Substitutions in a minibinder against a Lactobacillus DUF806 family protein

The target is a DUF806 family protein from Lactobacillus: MISPPITEVYKLIAKQDYDWLDLLASGNKAPDATGKYTSILIQNADETPDGIRNNRSTLIRFRIEIQIFFKKGFSQNIYEKRQVIEDLLQDDGWILSDERPPVPDPKTQQTFMTIYFIKNYRRK

The starting binder is: SLSAEEQEAIARVVLRLIERGDSSFERILKGLSEEDLIEVLRGVVARGSIKVSRKLQAFLAEEYGENLEVMDAFTDAQREVAAQ

Computed backbone of the complex, before any changes:
Amino acid sequence: MISPPITEVYKLIAKQDYDWLDLLASGNKAPDATGKYTSILIQNADETPDGIRNNRSTLIRFRIEIQIFFKKGFSQNIYEKRQVIEDLLQDDGWILSDERPPVPDPKTQQTFMTIYFIKNYRRK
Amino acid sequence: SLSAEEQEAIARVVLRLIERGDSSFERILKGLSEEDLIEVLRGVVARGSIKVSRKLQAFLAEEYGENLEVMDAFTDAQREVAAQ
């Protein structure tokens, strides 16, 4: 059985122990409602059968969404932090498939960035 | 399983070890049942700084990352503190 990769991505980010990252969550949990904290939310965005051989799928392609919410008054370069996360996942075999410009969250007015990654896993 | 008083005492010890940078907190947490661990984690997160919960996060992701009950309890506790 193959499990969703969001736990693996959570582990990968959490063990870096970044001093600029206050909260990390995965799944369907809501982001920080206060805007006081820099946080990352990891979500599974899509699952697609792939690698068809002899009319059977041999791979599953996962697409994940990573949102980085920067606390109000964040003083460091947000594009640098996005690059850090992108490099980390790419070094782990994830393919960057989309990145969106920074936008304000209408609820908290935090700046956030959204990035998407794709990775194939073997079926057995 | 441990009493609530025992769970709280362990939470305070774990908190102090993390604050001092003493990794022996990891062995203490690994020795707990799942029920006791969940309650101890709630106690540490509620009493500690965000820096303390970040150290727990790294440890838990490594040792308990596939345990949804432990991880959900931990992240719920973080969310409660963030909402203060």

All structures and outcomes here are computed rather than measured, with each substitution judged from a prediction of the interface.

Is the binder's R54→L mutant better, worse or the same as the starting design for binding the target? Worse, by prediction. Position 54 lies in helix 4, where leucine removes a charge and the side chain's ability to hydrogen-bond. Neither design docks reliably, so contacts cannot explain the drop. The starting design remains the incumbent, the best so far.

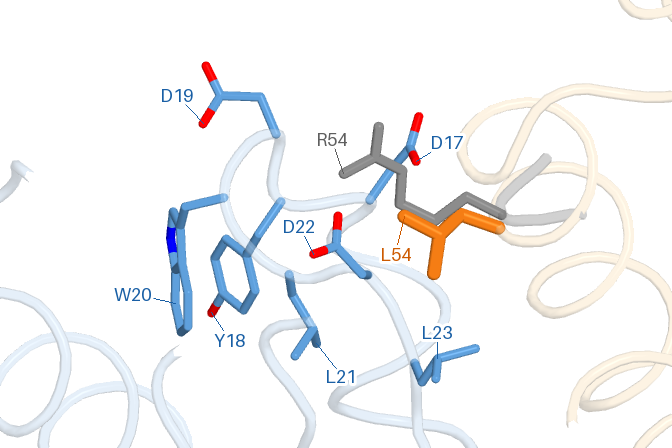
R54→L near target D17, L21 and D22, with the old side chain gray, the new one orange and target residues blue. Throughout, dashed lines are the polar contacts of just the one model drawn; the text follows the consensus of the predictions, so the two can differ.

Does D72→E do anything to predicted binding? Not really, it is about neutral. This helix 5 substitution lengthens the side chain while keeping its charge, and the glutamate finds no lasting partner on the target. D72 stays.

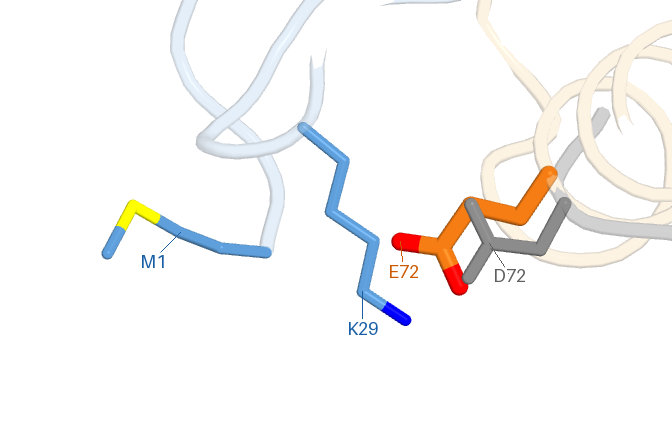
D72→E with target M1 and K29.

Would T75→Y hurt how this binder sticks to the target? No, it is expected to help. The threonine design has no dependable placement, whereas the tyrosine, on helix 5, rests against target Y10 and A25 and hydrogen-bonds to S26. A broad ring with a polar tip plausibly provides an anchor that the short threonine cannot. This mutant becomes the incumbent.

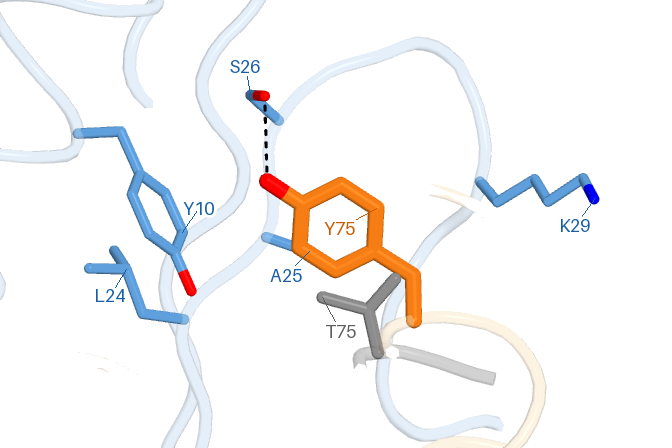
T75→Y with target Y10, A25 and S26.

Is L41→Q better, worse or the same as the incumbent? It is predicted to be worse. Neither side chain at this helix 3 position keeps contact with the target, so the effect seems indirect. Binder I50 loses target Y37, Q57 loses its hydrogen bond to the target's L24 backbone, and Y75 trades target Y10 for K29 and the A30 backbone. Binder D72 also meets target K29, but the mutant is set aside.

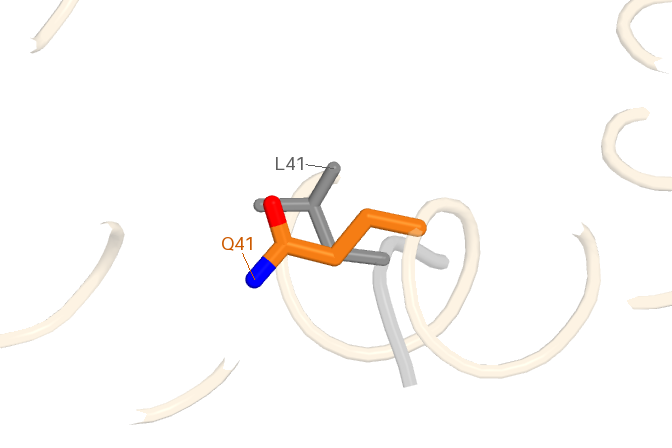
L41→Q, with no target residue close enough to draw.

Does E5→A change binding at all? Not really, the computed result is much the same. Both side chains sit on helix 1, clear of the target, which probably explains why the charge is dispensable. The incumbent keeps E5.

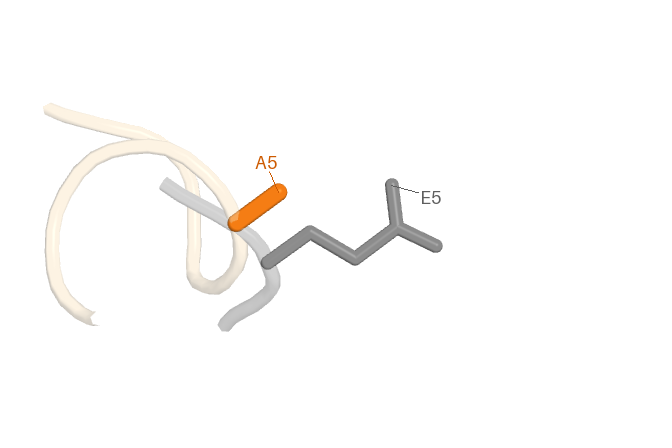
E5→A, with no target residue within drawing range.

Would G65→Q hurt binding? Yes, it is predicted to. The glycine, in the loop between helices 4 and 5, only grazes target T7, yet with glutamine the binder has no reliable placement. Glycine permits backbone angles that other residues find costly, and this turn may need them. G65 stays.

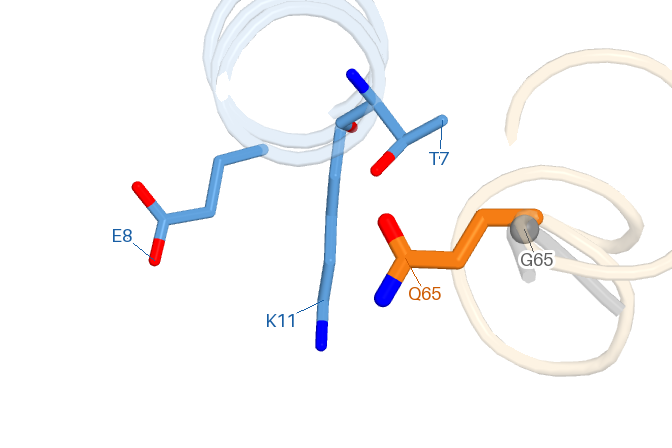
G65→Q with target T7, E8 and K11.

How does R54→A + Q78→A + R79→I compare with the incumbent? Far worse, in the prediction. In the incumbent, R54 forms a salt bridge with target D17, while on helix 5, Q78 lies against target L23 and R79 against target K29 and P31. The mutant no longer docks convincingly and is rejected. With all these contacts disturbed together, no single substitution can be blamed.

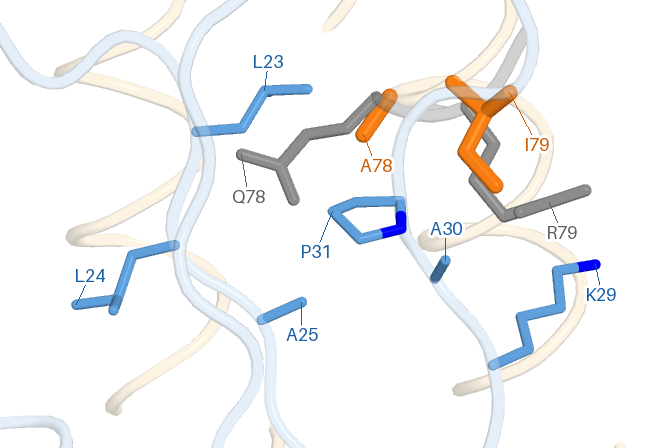
Q78→A and R79→I with target L23, K29 and P31.

Does L41→Q + S53→A + A82→V do anything to binding? Yes, it is predicted to strengthen it. Near the end of helix 5, valine keeps alanine's contacts with target D32 and Y37 and adds L23, a natural partner for a branched hydrophobic group. Position 41 and helix 4's position 53 stay off the target. Binder Q57 gains a hydrogen bond to target Y10, while R54 loses its salt bridge to target D17 and R79 loosens from target K29 and P31.

The valine is a tempting explanation, but it is not tested alone, and L41→Q by itself was unfavorable. All three substitutions pass into the new incumbent.

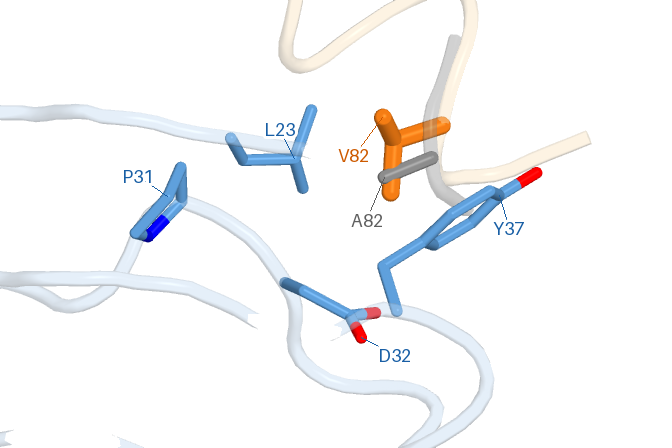
A82→V with target L23, D32 and Y37.

Would E5→A hurt on this new background? No, it likely has no real effect on predicted binding. Position 5 again stays away from the target with either side chain, and the incumbent is unchanged.

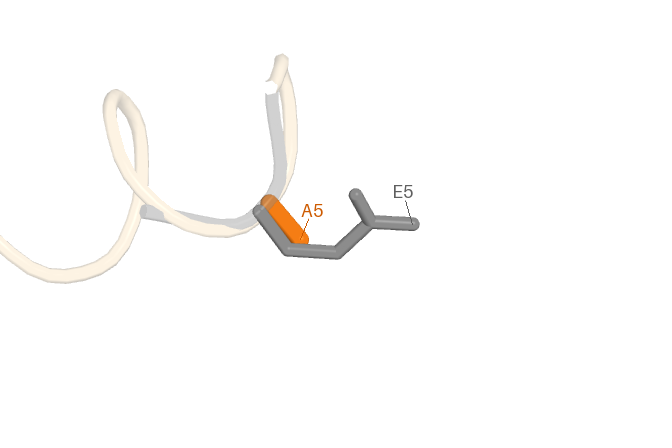
E5→A, with no target residue near enough to show.

Is Q57→F + E66→R + Y75→R better, worse or the same? It is modelled as far worse. In the incumbent, Q57 on helix 4 nestles against target Y10 and L24, hydrogen-bonding to Y10 and the L24 backbone. Y75 contacts target Y10 and A25 and hydrogen-bonds to Y10 and S26, while the loop residue E66 brushes target S3, P4 and T7.

The mutant has no trustworthy docking and is dropped. Phenylalanine cannot replace glutamine's hydrogen bonds, and the arginines add positive charge to a binder facing target lysines, but these possible causes cannot be separated.

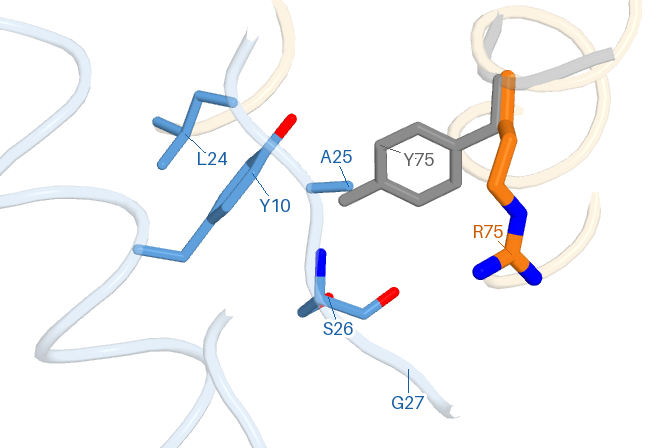
Y75→R, laid onto the earlier design's pose, with target Y10, A25 and S26.

Does R79→Q affect binding at all? Yes, it strengthens predicted binding greatly. The arginine only skims target K29 and P31, and the glutamine has no persistent target contact, so the gains appear elsewhere. Binder D72 forms a salt bridge with target K29, Y75 settles against that same lysine, and E66 pairs with target K11, although V82 loses target D32. Removing a positive charge beside the target's K29 may free it to engage the binder's acid and ring. This mutant is the new incumbent.

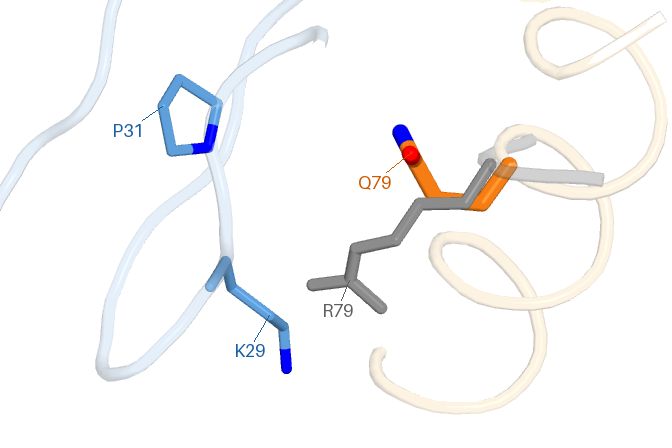
R79→Q with target K29 and P31.

Would A61→L hurt binding? Yes, and badly, according to the prediction. The alanine on helix 4 fits against target Y10 and K11, and with leucine the binder loses its dependable placement. The space probably admits only a small side chain. A61 stays.

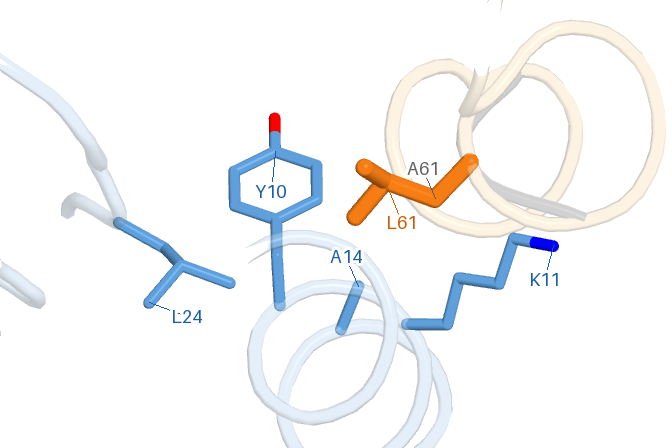
A61→L, laid onto the earlier design's pose, with target Y10, K11 and A14.

Where does R54→A + Q57→K + A61→Q stand against the incumbent? It is predicted to be far worse. The incumbent's R54 now lies along target L21 and D22 and hydrogen-bonds to the backbone of Q16 and L21. Its Q57 holds target Y10 and L24, and its A61 meets target Y10 and K11. With this face of helix 4 rewritten, no reliable complex emerges, and the mutant is discarded. Crowding at 61 would fit the leucine result, though each substitution's share is unknown.

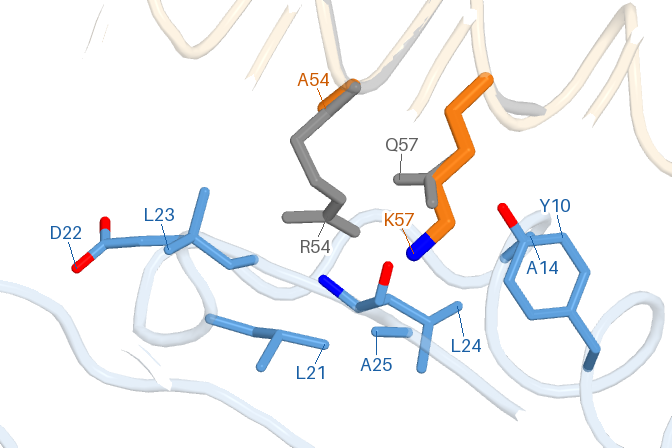
R54→A and Q57→K, laid onto the earlier design's pose, with target Y10, L21, D22 and L24.

Does Y75→I do anything to binding? Yes, it sharply weakens the predicted interaction. In the incumbent, tyrosine covers target A25 and K29 and hydrogen-bonds to the A30 backbone, whereas isoleucine only brushes target Y10, A25 and S26. Target K29 switches its salt bridge from binder D72 to D76, and binder Q79 picks up the target's A30 backbone, without making up the loss. Hydrophobicity alone seems insufficient, and Y75 is kept.

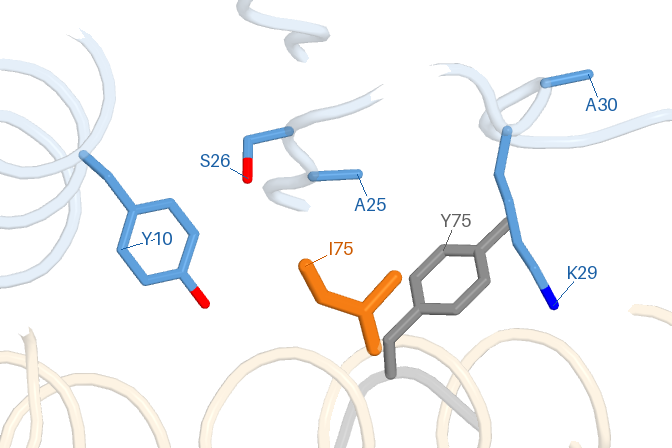
Y75→I with target Y10, A25, K29 and A30.

Would R54→H hurt binding? Yes, a large loss is predicted. Histidine makes a hydrogen bond to the target's D22 backbone but gives up arginine's bonds to the Q16 and L21 backbone and its snug fit along L21 and D22. Binder Q57 also stops resting on target L24, and E66 loses its salt bridge to target K11. Histidine is probably too short to span this target loop, so R54 stays.

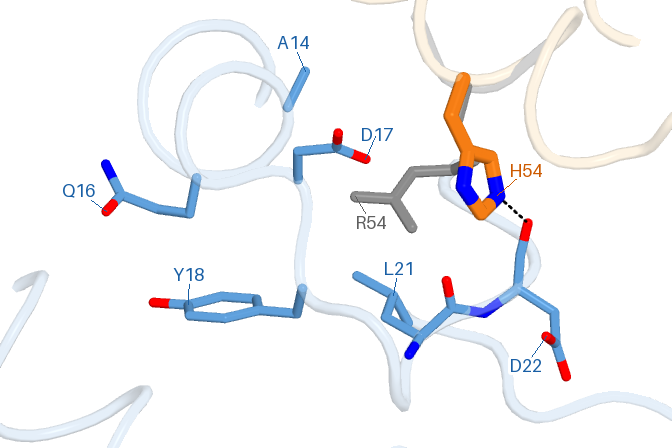
R54→H with target Q16, L21 and D22.

Is R54→A on its own better, worse or the same? Far worse, by computation. Alanine offers just a glancing contact with target D17 in place of arginine's backbone hydrogen bonds. The binder's Q57, E66 and Y75 lose contacts with target L24, K11 and A25 respectively, despite a new bond from Q79 to the target's P31 backbone. Such scattered losses suggest that arginine helps seat the whole binder. This substitution could also account for much of the harm in the earlier combinations containing it, and it is not kept.

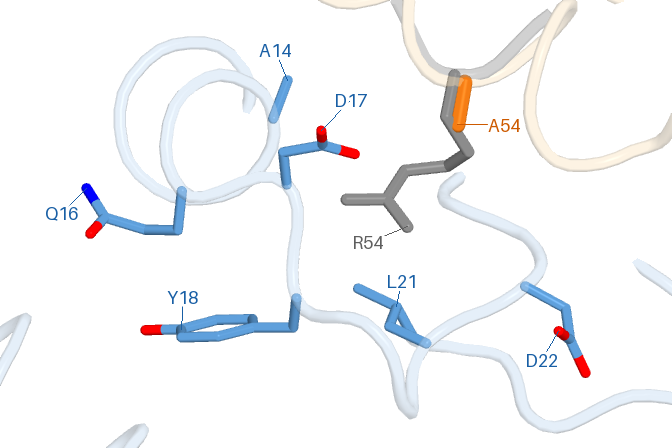
R54→A with target Q16, D17 and L21.

Does R54→T + D72→W + Y75→Q alter binding? Yes, it is expected to weaken it considerably. Threonine hydrogen-bonds to target D17 instead of the Q16 and L21 backbone. Tryptophan leans on target S26 but cannot form aspartate's salt bridge with K29. Glutamine keeps target A25 and bonds to the S26 backbone, yet loses K29 and A30. Every new residue finds a partner, but together they appear to be poor replacements, and the incumbent stands.

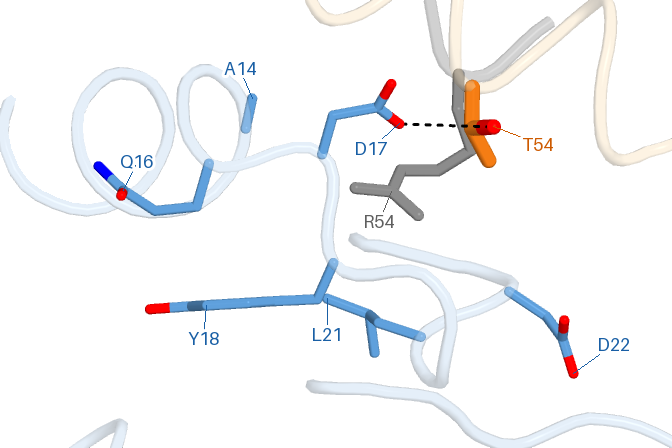
R54→T with target Q16, D17 and L21.

Would Y75→T, restoring the starting residue, hurt binding? Yes, it is predicted to hurt a great deal. Threonine still touches target K29 but loses A25 and the A30 hydrogen bond. As with isoleucine, binder D76 takes over target K29 from D72, and Q79 bonds to the target's A30 backbone, here also touching K29. Farther away, R54 loses target Q16 and A61 loses target Y10. The tyrosine's reach and ring again seem to matter, and it stays.

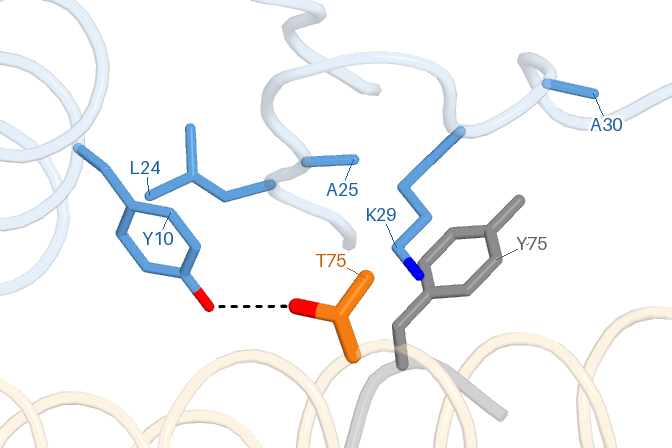
Y75→T with target A25, K29 and A30.

The best design overall carries L41→Q + S53→A + T75→Y + R79→Q + A82→V. It has a confidently modelled interface and is predicted to bind far better than the start. Its sequence is: SLSAEEQEAIARVVLRLIERGDSSFERILKGLSEEDLIEVQRGVVARGSIKVARKLQAFLAEEYGENLEVMDAFYDAQQEVVAQ

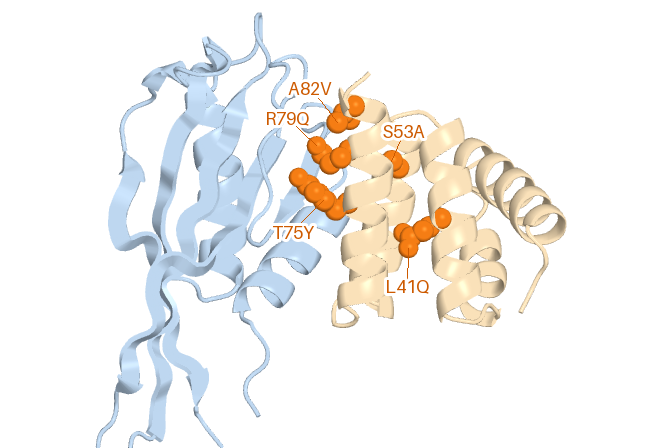
The whole final complex, with the target pale blue, the binder pale orange and the side chains that differ from the start as orange spheres.

For this target, the predictions favor a binder that engages through helices 4 and 5. The clearest preferences are for a long arginine at 54, bonding to the backbone of target Q16 and L21, a small alanine at 61 against target Y10 and K11, and a tyrosine at 75 spanning target A25, K29 and A30. Near target K29, neutral glutamine is favored over arginine at 79, and the binder's connecting loop does better with glycine than glutamine at 65.

Other modelled contacts are less well tested individually. Binder Q57 hydrogen-bonds to target Y10 and the L24 backbone, and the acids E66 and D72 pair with target K11 and K29. Binder I50 rests on target D22 and Y37, M71 on target Y10, Q78 on target L23, and V82 on target L23 and Y37. The predictions argue against shortening 54, enlarging 61, replacing the ring at 75 or putting a positive charge at 79 beside the target's K29.